Engineer: The target is a hemerythrin domain-containing protein from Betaproteobacteria: MRPLLQPVAPSIDDPIELLQACHDKVRRFAGLTLRLRAHLAERGPDAEAQEAARSILRYFDMAAPLHHDDEDRDLFPALRSLAQPELTNCIDELQAQHESLGHLWQALRPWLSATAEGQACPPPAEVDEFAVAYPAHAAREEAEIYPAAAQLSAAQLRQISDAMVRRRTPD

The starting minibinder is: SLSEEEKKKLEEKLEELYKEFKKEYKENEELKKLSKEELKKKFFIYVFEEPDIYKVISKNPEAQKIFEKIQNKAVDELKKLGQ

Modelled complex:
């Protein structure tokens, strides 16, 4: 069952603006992994480190997959329908990056889980790659993909917004 | 409609999200340049990324009113901190 035609809660009429806004959090939490590593080396897994680890886990276990699904399942198919080869190639590369970022996340996850429980755990080497690759991925989408959404019809944009809402309100 | 226990749980969760947003606000000088309306959108993202909370708000007018009240109060508080 999907939500009401007009959501009662605050909404964003422009799905691109919503996707863009999510990237601020991606950058913040990716950067927090580096700050946590430095904190752990200096102070160990104290209460502050545990809280940071839980925040990072919550974001990348829950919010980041929803964001990638918004793109993979709704935005990117709409943009592929424009049938522009250079755009399509860029989309192919970015979708592959969603998979590689997921693999990097799985490499970080045990370290963060241990840290959240107050346990010492050596940080994986992948922390540096994760903290660089995720913001770079977001920047590329902002520069090369999101501007093309101006070519989508109002009906296509509404379909993307509706799918984003349904994804977060499963029944 | 929401029970009193459900309202209390929703308010507690929204306060937790506000605490996280407040940390971001204190760390990022660009957020201090934003209007109240832009800050409301930023706080909404925290809710939108929490499906259990967003689902309740999206389906319940009472929950939406609770969210809007907390959102407005949060943004007013942040603007005072940025002065």
């Amino acid at each position: 069952m999907r939500p009401l035609l007009q959501p009662v809660a605050p909404s964003i009429d422009d799905p691109i603006e919503l996707l863009q806004a999510c990237h601020d959090k991606v950058r913040r939490f990716a950067g927090l992994t580096l700050r946590l590593r430095a904190h752990l080396a200096e102070r160990g897994p104290d209460a502050e480190a545990q809280e940071a680890a839980r925040s990072i886990l919550r974001y990348f276990d829950m919010a980041a997959p929803l964001h990638h699904d918004d793109e993979d399942r709704d935005l990117f198919p709409a943009l592929r329908s424009l049938a522009q080869p250079e755009l399509t190639n860029c989309i192919d590369e970015l979708q592959a990056q969603h998979e590689s970022l997921g693999h990097l996340w799985q490499a970080l996850r045990p370290w963060l889980s241990a840290t959240a429980e107050g346990q010492a755990c050596p940080p994986p080497a992948e922390v540096d790659e994760f903290a660089v690759a995720y913001p770079a991925h977001a920047a590329r989408e902002e520069a090369e993909i999101y501007p093309a959404a101006a070519q989508l019809s109002a009906a296509q944009l509404r379909q993307i917004s509706d799918a984003m809402v349904r994804r977060r309100t499963p029944d | 409609s929401l029970s009193e226990e459900e309202k209390k749980k929703l308010e507690e969760k929204l306060e937790e999200l506000y605490k996280e947003f407040k940390k971001e606000y204190k760390e990022n000088e660009e957020l201090k340049k934003l209007s109240k309306e832009e800050l409301k959108k930023k706080f909404f993202i925290y809710v939108f990324e929490e499906p259990d909370i967003y689902k309740v708000i999206s389906k319940n007018p009472e929950a939406q009113k609770i969210f809007e009240k907390i959102q407005n109060k949060a943004v007013d508080e942040l603007k005072k901190l940025g002065q």

Analyst: Every structure and binding outcome here comes from prediction, not from measurement.

Engineer: Good or bad for binding: E24Y, E49K and S58E on the binder?

Analyst: Bad, with predicted binding far weaker and no reliable placement on the target. In the starting design, binder Glu49 on helix 3 forms a salt bridge with target Lys25, so a lysine there may turn attraction into repulsion. Binder Glu24, against target Arg28, and binder Ser58, grazing target Thr169, also change, so the cause is uncertain.

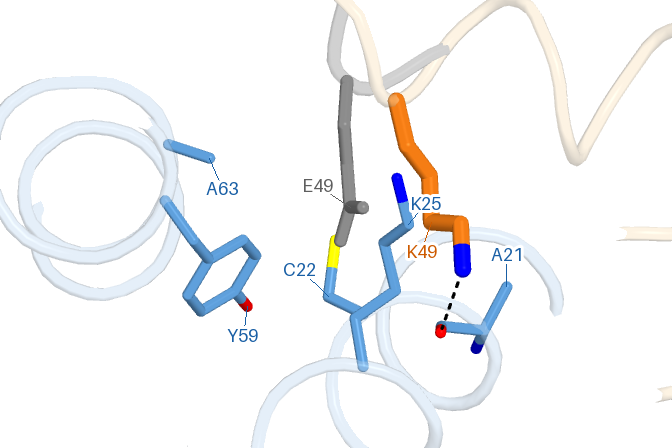
E49K near target Lys25 and Ala63, with the old side chain gray, the new one orange and target residues blue. Throughout, dashed lines are the polar contacts of just the one model drawn; the text goes by what most predictions agree on, which may be fewer bonds.

Engineer: If we make Y46F and Y54I in the starting design, do we lose affinity?

Analyst: Yes, predicted affinity falls steeply, and no trustworthy complex emerges. Binder Tyr46 originally rests against target Lys25, and binder Tyr54, on helix 4, against target Arg168 and Thr169. The first loses its hydroxyl and the second its aromatic ring, and either could matter.

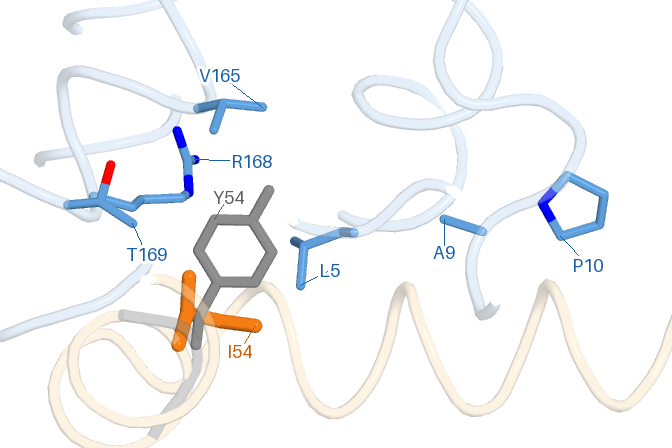
Y54I near target Val165, Arg168 and Thr169.

Engineer: Is F21L with Y54F harmful or helpful to the complex?

Analyst: Helpful, by prediction, and this becomes the running best. Binder Phe54 keeps the contacts with target Arg168 and Thr169 and adds Val165, which plausibly suits a less polar ring. Binder position 21, on helix 1, has no lasting target contact before or after, though it could contribute indirectly.

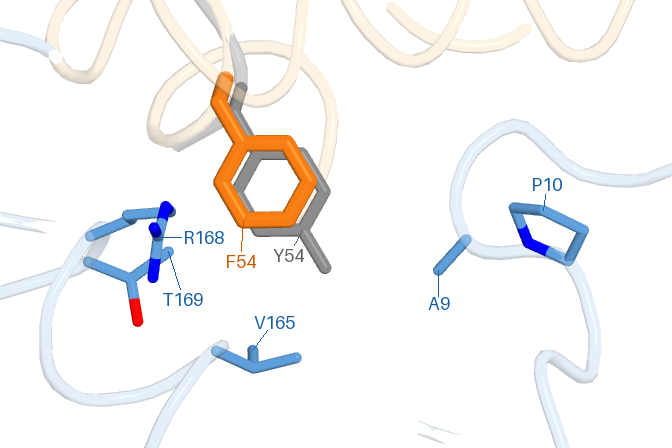
Y54F beside target Val165, Arg168 and Thr169.

Engineer: Are E49I, A63G and V75A likely to make the binder stickier?

Analyst: No, predicted binding is about unchanged, so the running best stays. Binder Ile49 gives up the salt bridge but still lies against target Lys25 and Cys22, trading Ala63 for Ala21 as the binder shifts. Nonpolar contact may compensate for the lost charge pair. Binder positions 63 and 75, on helix 5, do not consistently reach the target.

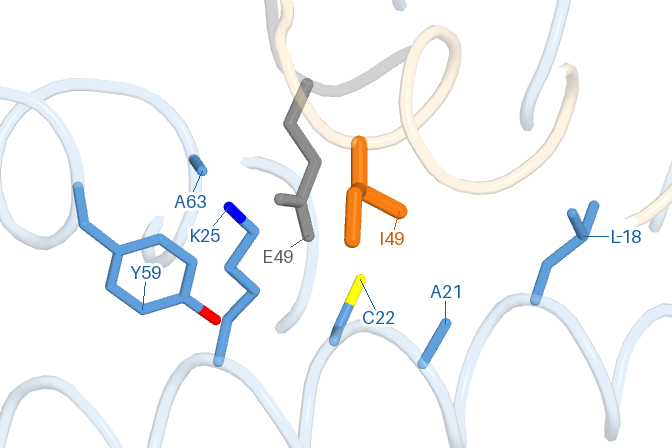
E49I among target Ala21, Cys22, Lys25 and Ala63.

Engineer: Tell me if E27F with E37L compromises binding.

Analyst: Yes, modelled binding is badly compromised. Binder Glu27 on helix 1 forms salt bridges with target Arg28 and Arg35, whereas phenylalanine finds no stable partner. Binder Leu37 gains contact with target Pro10, but binder Glu20 loses its bridge to target Arg58. Removing an acid from that basic patch is a likely cost.

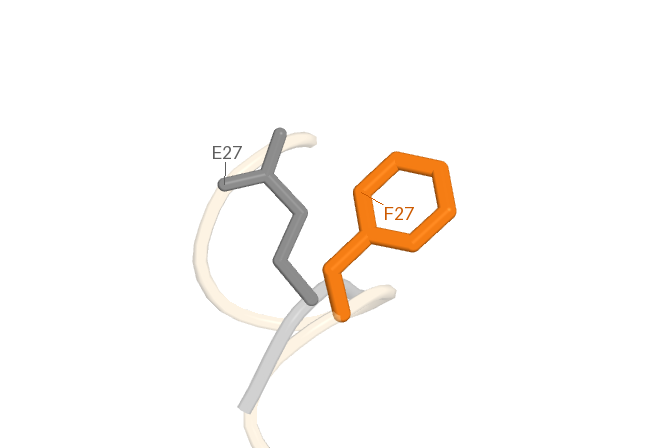
E27F, with the old binder laid onto the new pose and no target residue near enough to draw.

Engineer: Good or bad: F44I, F48L and E68Q?

Analyst: Bad, by a large predicted margin. On helix 3, binder Phe44 touches target Ile12, while isoleucine holds no contact. Binder Leu48 keeps target Leu18 and Arg168 but swaps Met164 for Ile12, and the binder moves. The smaller side chains may fill this hydrophobic surface poorly. Binder position 68 only brushes the target either way.

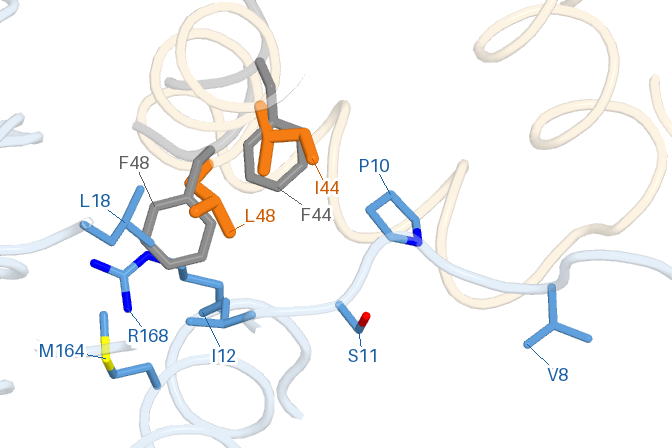
F48L and F44I near target Ile12, Leu18, Met164 and Arg168.

Engineer: If we make I45V, D52P, I57V and Q64K, do we lose affinity?

Analyst: No, we gain predicted affinity, and all four changes enter the running best. Binder Val45 sits against target Ala21 just as isoleucine does, and the other three positions have no persistent target contact on either side of this step. The contacts don't explain the gain.

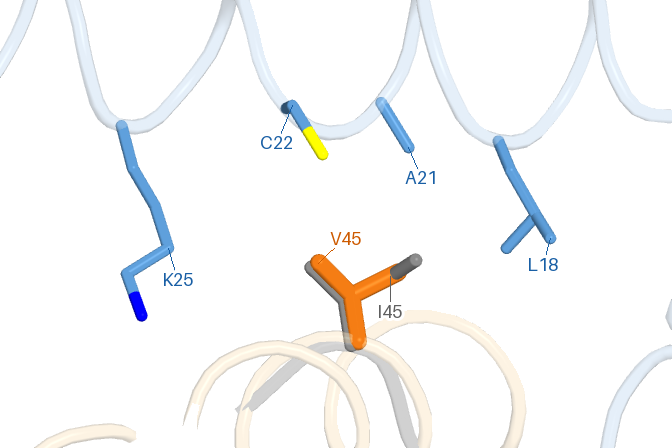
I45V beside target Leu18, Ala21 and Lys25.

Engineer: Is E24K with F48Q harmful or helpful?

Analyst: Very harmful in the prediction, which no longer settles on a complex. Binder Phe48 nestles among target Leu18, Met164 and Arg168, where polar glutamine is probably a poor substitute. Binder Lys24 would also bring a positive charge beside target Arg28. Either could be responsible.

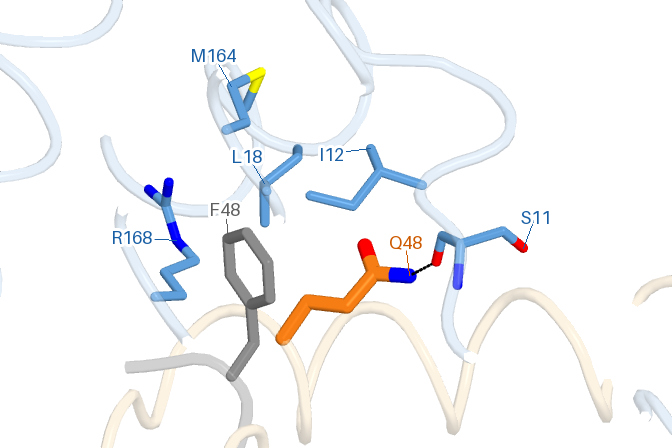
F48Q near target Leu18, Met164 and Arg168.

Engineer: Are N28D, E49I and E50S likely to make the binder stickier?

Analyst: Yes, it is predicted to be stickier, and this is the new running best. Binder Ile49 lies against target Lys25, Tyr59 and Ala63, while binder Glu24 takes over the salt bridge to that lysine. In the binder's loops, Ser50 gives up a bridge to target Arg58, and position 28 stays out of regular contact. Isoleucine plausibly suits this partly nonpolar site, but E49I also appears in an earlier, neutral step, so it can't take sole credit.

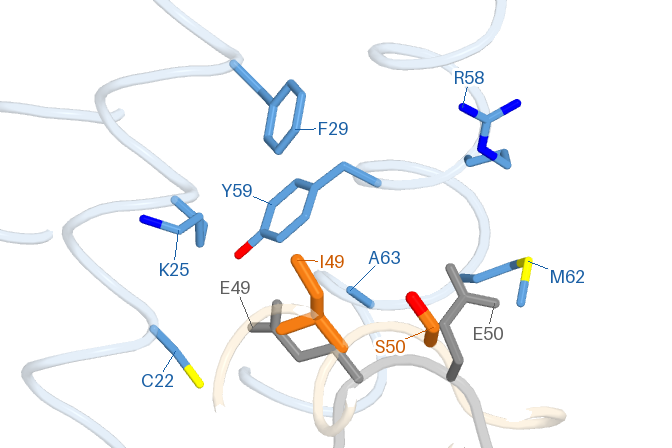
E49I and E50S near target Lys25, Arg58, Tyr59 and Ala63.

Engineer: Tell me if F44R, Y46F, K55M and K59Q compromise binding.

Analyst: Yes, expected binding drops sharply. Binder Phe44 leans on target Val8 and Ile12, whereas arginine only skims Ala9. On helix 4, binder Lys55 and Lys59 hydrogen-bond to the backbone of target Pro170 and Thr169 respectively, and the latter lysine pairs with target Asp171. Their replacements lose these polar links. Binder Phe46 still meets target Lys25, but the binder shifts, and the damage may have several sources.

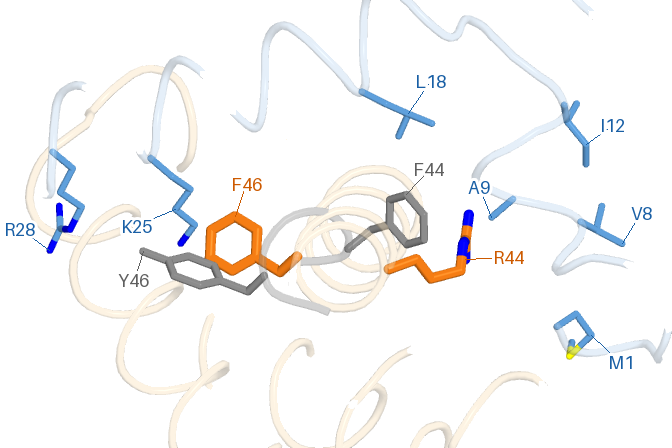
F44R and Y46F near target Val8, Ala9, Ile12 and Lys25.

Engineer: Good or bad for binding: F44L, F48M and S58N?

Analyst: Bad, with much weaker computed binding. Binder Leu44 loses hold of target Val8 and Ile12. Binder Met48 reaches target Ile12 but lets go of Cys22 and Met164 as the binder shifts. Binder Asn58 gains closer contact with target Thr169. The result suggests that hydrophobicity alone cannot replace the two broad, rigid rings.

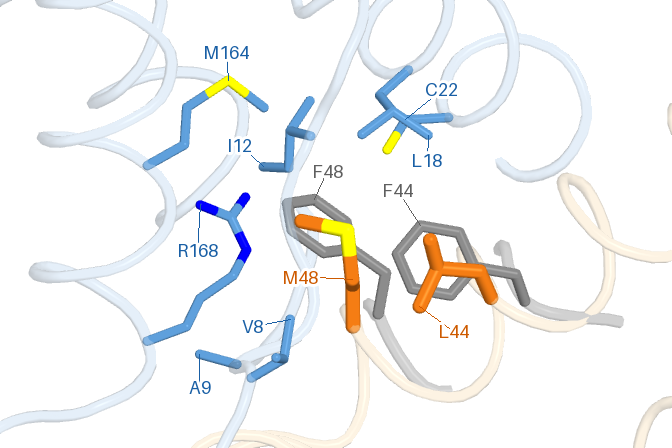
F48M and F44L among target Val8, Ile12, Leu18, Cys22 and Met164.

Engineer: If we make E27D, F44Y and F54D, do we lose affinity?

Analyst: Yes, predicted affinity falls a long way, leaving no dependable binding position. Binder Asp27 may be too short to reach target Arg28 and Arg35, binder Tyr44 adds a hydroxyl near nonpolar target Val8 and Ile12, and binder Asp54 lacks the ring that rests on target Arg168 and Thr169. This step can't separate those effects.

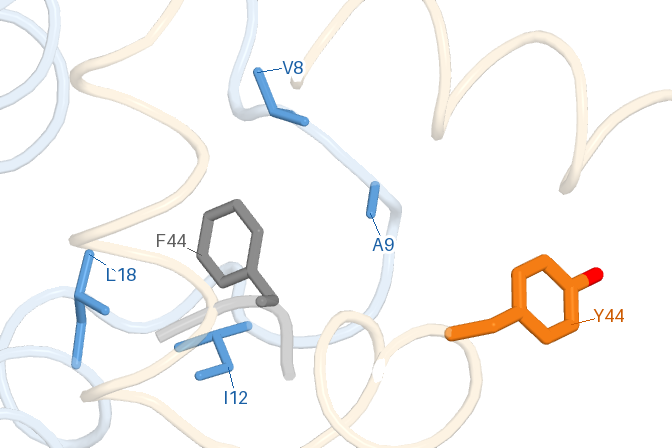
F44Y, with the variant laid onto the earlier design's pose, near target Val8, Ile12 and Leu18.

Engineer: Is F48W with F54D harmful or helpful to the complex?

Analyst: Strongly harmful as modelled, with no convincing docked arrangement. Tryptophan may be too bulky for the space binder Phe48 fills among target Leu18, Cys22, Met164 and Arg168. However, F54D is shared with the previous step and could account for the loss itself, even though an acid near an arginine looks attractive.

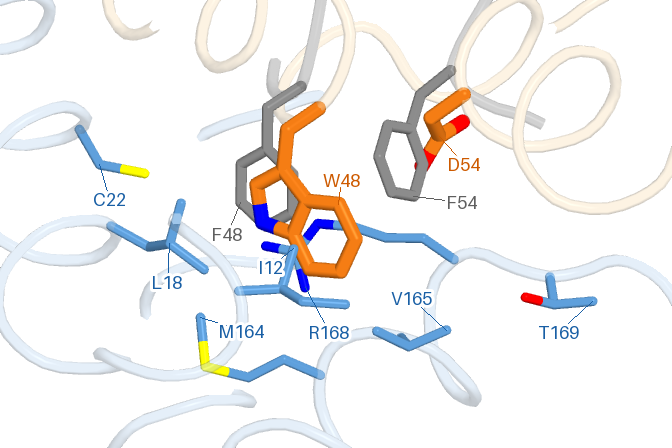
F48W and F54D near target Leu18, Met164, Arg168 and Thr169.

Engineer: Is I49V with S58T likely to make the binder stickier?

Analyst: No, it is predicted to be less sticky. Binder Val49 keeps the same partners, target Lys25, Tyr59 and Ala63, but being one carbon smaller may fit them less snugly. Binder Thr58 settles against target Thr169. Elsewhere, binder Tyr46 gains a hydrogen bond to target Lys25 and binder Glu20 loses one to target Ser55, so the contacts give no clear cause.

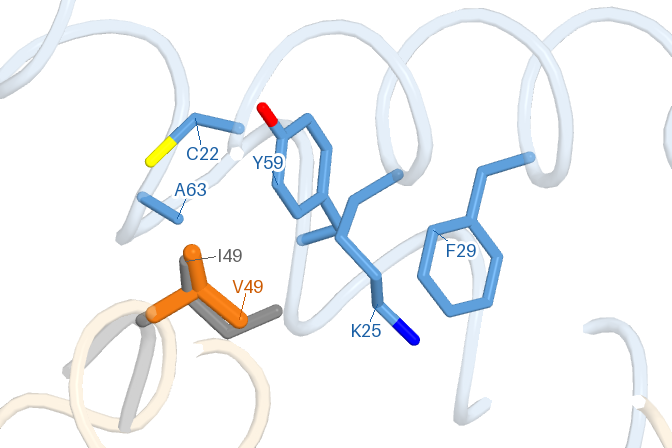
I49V beside target Lys25, Tyr59 and Ala63.

Engineer: Tell me if F44Y, F48S and S58N compromise binding.

Analyst: Yes, predicted binding is far weaker, and the binder finds no reliable placement. Small, polar serine probably leaves a gap where binder Phe48 meets target Leu18, Cys22, Met164 and Arg168. The changes to binder Phe44, against target Val8 and Ile12, and binder Ser58, at the edge of the interface, may add to the loss.

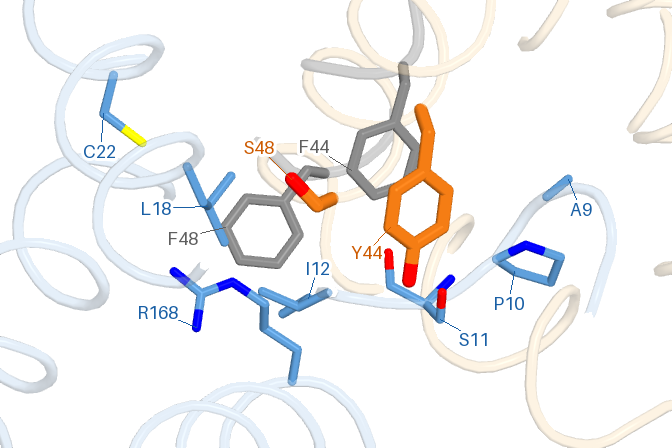
F44Y and F48S near target Ile12, Leu18, Cys22 and Arg168.

Engineer: Good or bad for binding: P52G, S58Q and A63G?

Analyst: Very bad, according to the prediction. In the running best, binder Pro52 touches target Met62, and glycine loses that contact. Binder Gln58 loses serine's light touch on target Val8 and Thr169, while binder position 63 remains outside the interface. Flexible glycines might also loosen helices 4 and 5, although A63G is tolerated in an earlier combination.

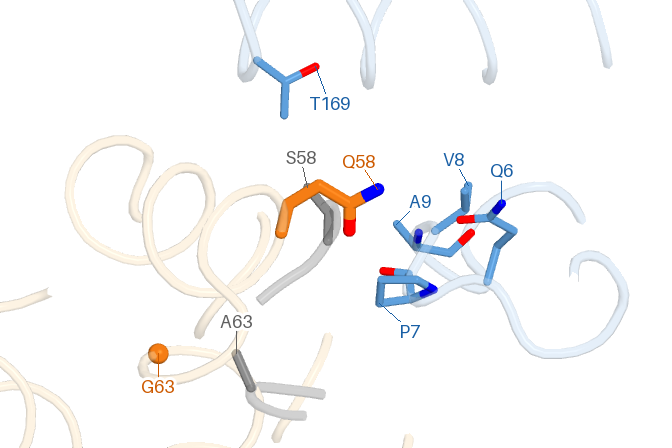
S58Q and A63G, with target Pro7, Val8 and Thr169.

Engineer: If we make Y46F and K55M, do we lose affinity?

Analyst: Yes, computed affinity falls sharply. Binder Phe46 still rests on target Lys25, while binder Met55 keeps target Thr169 but loses Pro170 and the hydrogen bond to its backbone. That bond may matter, but every step containing Y46F fares far worse, so the missing hydroxyl is also a suspect.

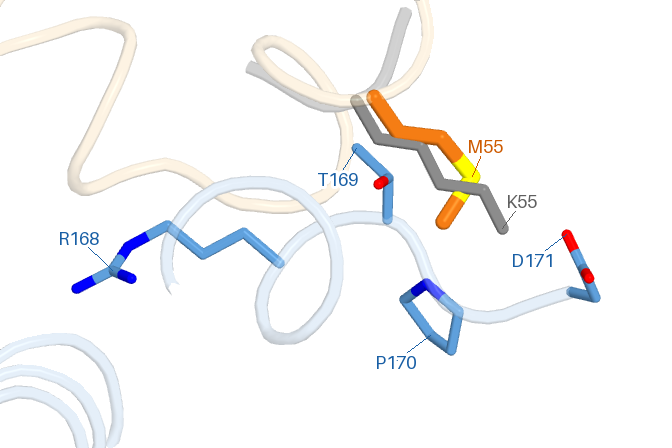
K55M near target Thr169, Pro170 and Asp171.

Engineer: Which design is best overall?

Analyst: The one carrying F21L, N28D, I45V, E49I, E50S, D52P, Y54F, I57V and Q64K. It is predicted to bind far better than the start, with a confidently modelled interface. Its sequence is: SLSEEEKKKLEEKLEELYKELKKEYKEDEELKKLSKEELKKKFFVYVFISPPIFKVVSKNPEAKKIFEKIQNKAVDELKKLGQ

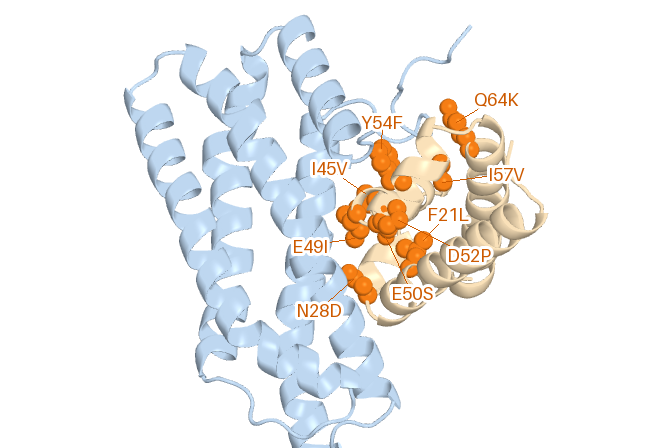
The whole final complex, with the target pale blue, the binder pale orange and side chains that differ from the start as orange spheres.

Engineer: What does this target want from a binder?

Analyst: The predictions favor a nonpolar center on binder helices 3 and 4: Phe44 against target Val8 and Ile12, Phe48 among target Leu18, Cys22, Met164 and Arg168, Ile49 against target Lys25, Tyr59 and Ala63, and Phe54 on target Arg168 and Thr169. Binder Val45, Tyr46 and Pro52 extend it to target Ala21, Lys25 and Met62.

Around that center, they favor glutamates at binder positions 24 and 27, facing target Lys25, Arg28 and Arg35, and lysines at binder positions 55 and 59, reaching target Thr169 to Asp171.

Because the changes come in groups, each preference is an inference. With that caution, the predictions favor avoiding replacements for binder Phe44 or Phe48, even hydrophobic ones, loss of the ring at 54 or the hydroxyl at 46, glycine at 52, and positive charge at 24 or 49.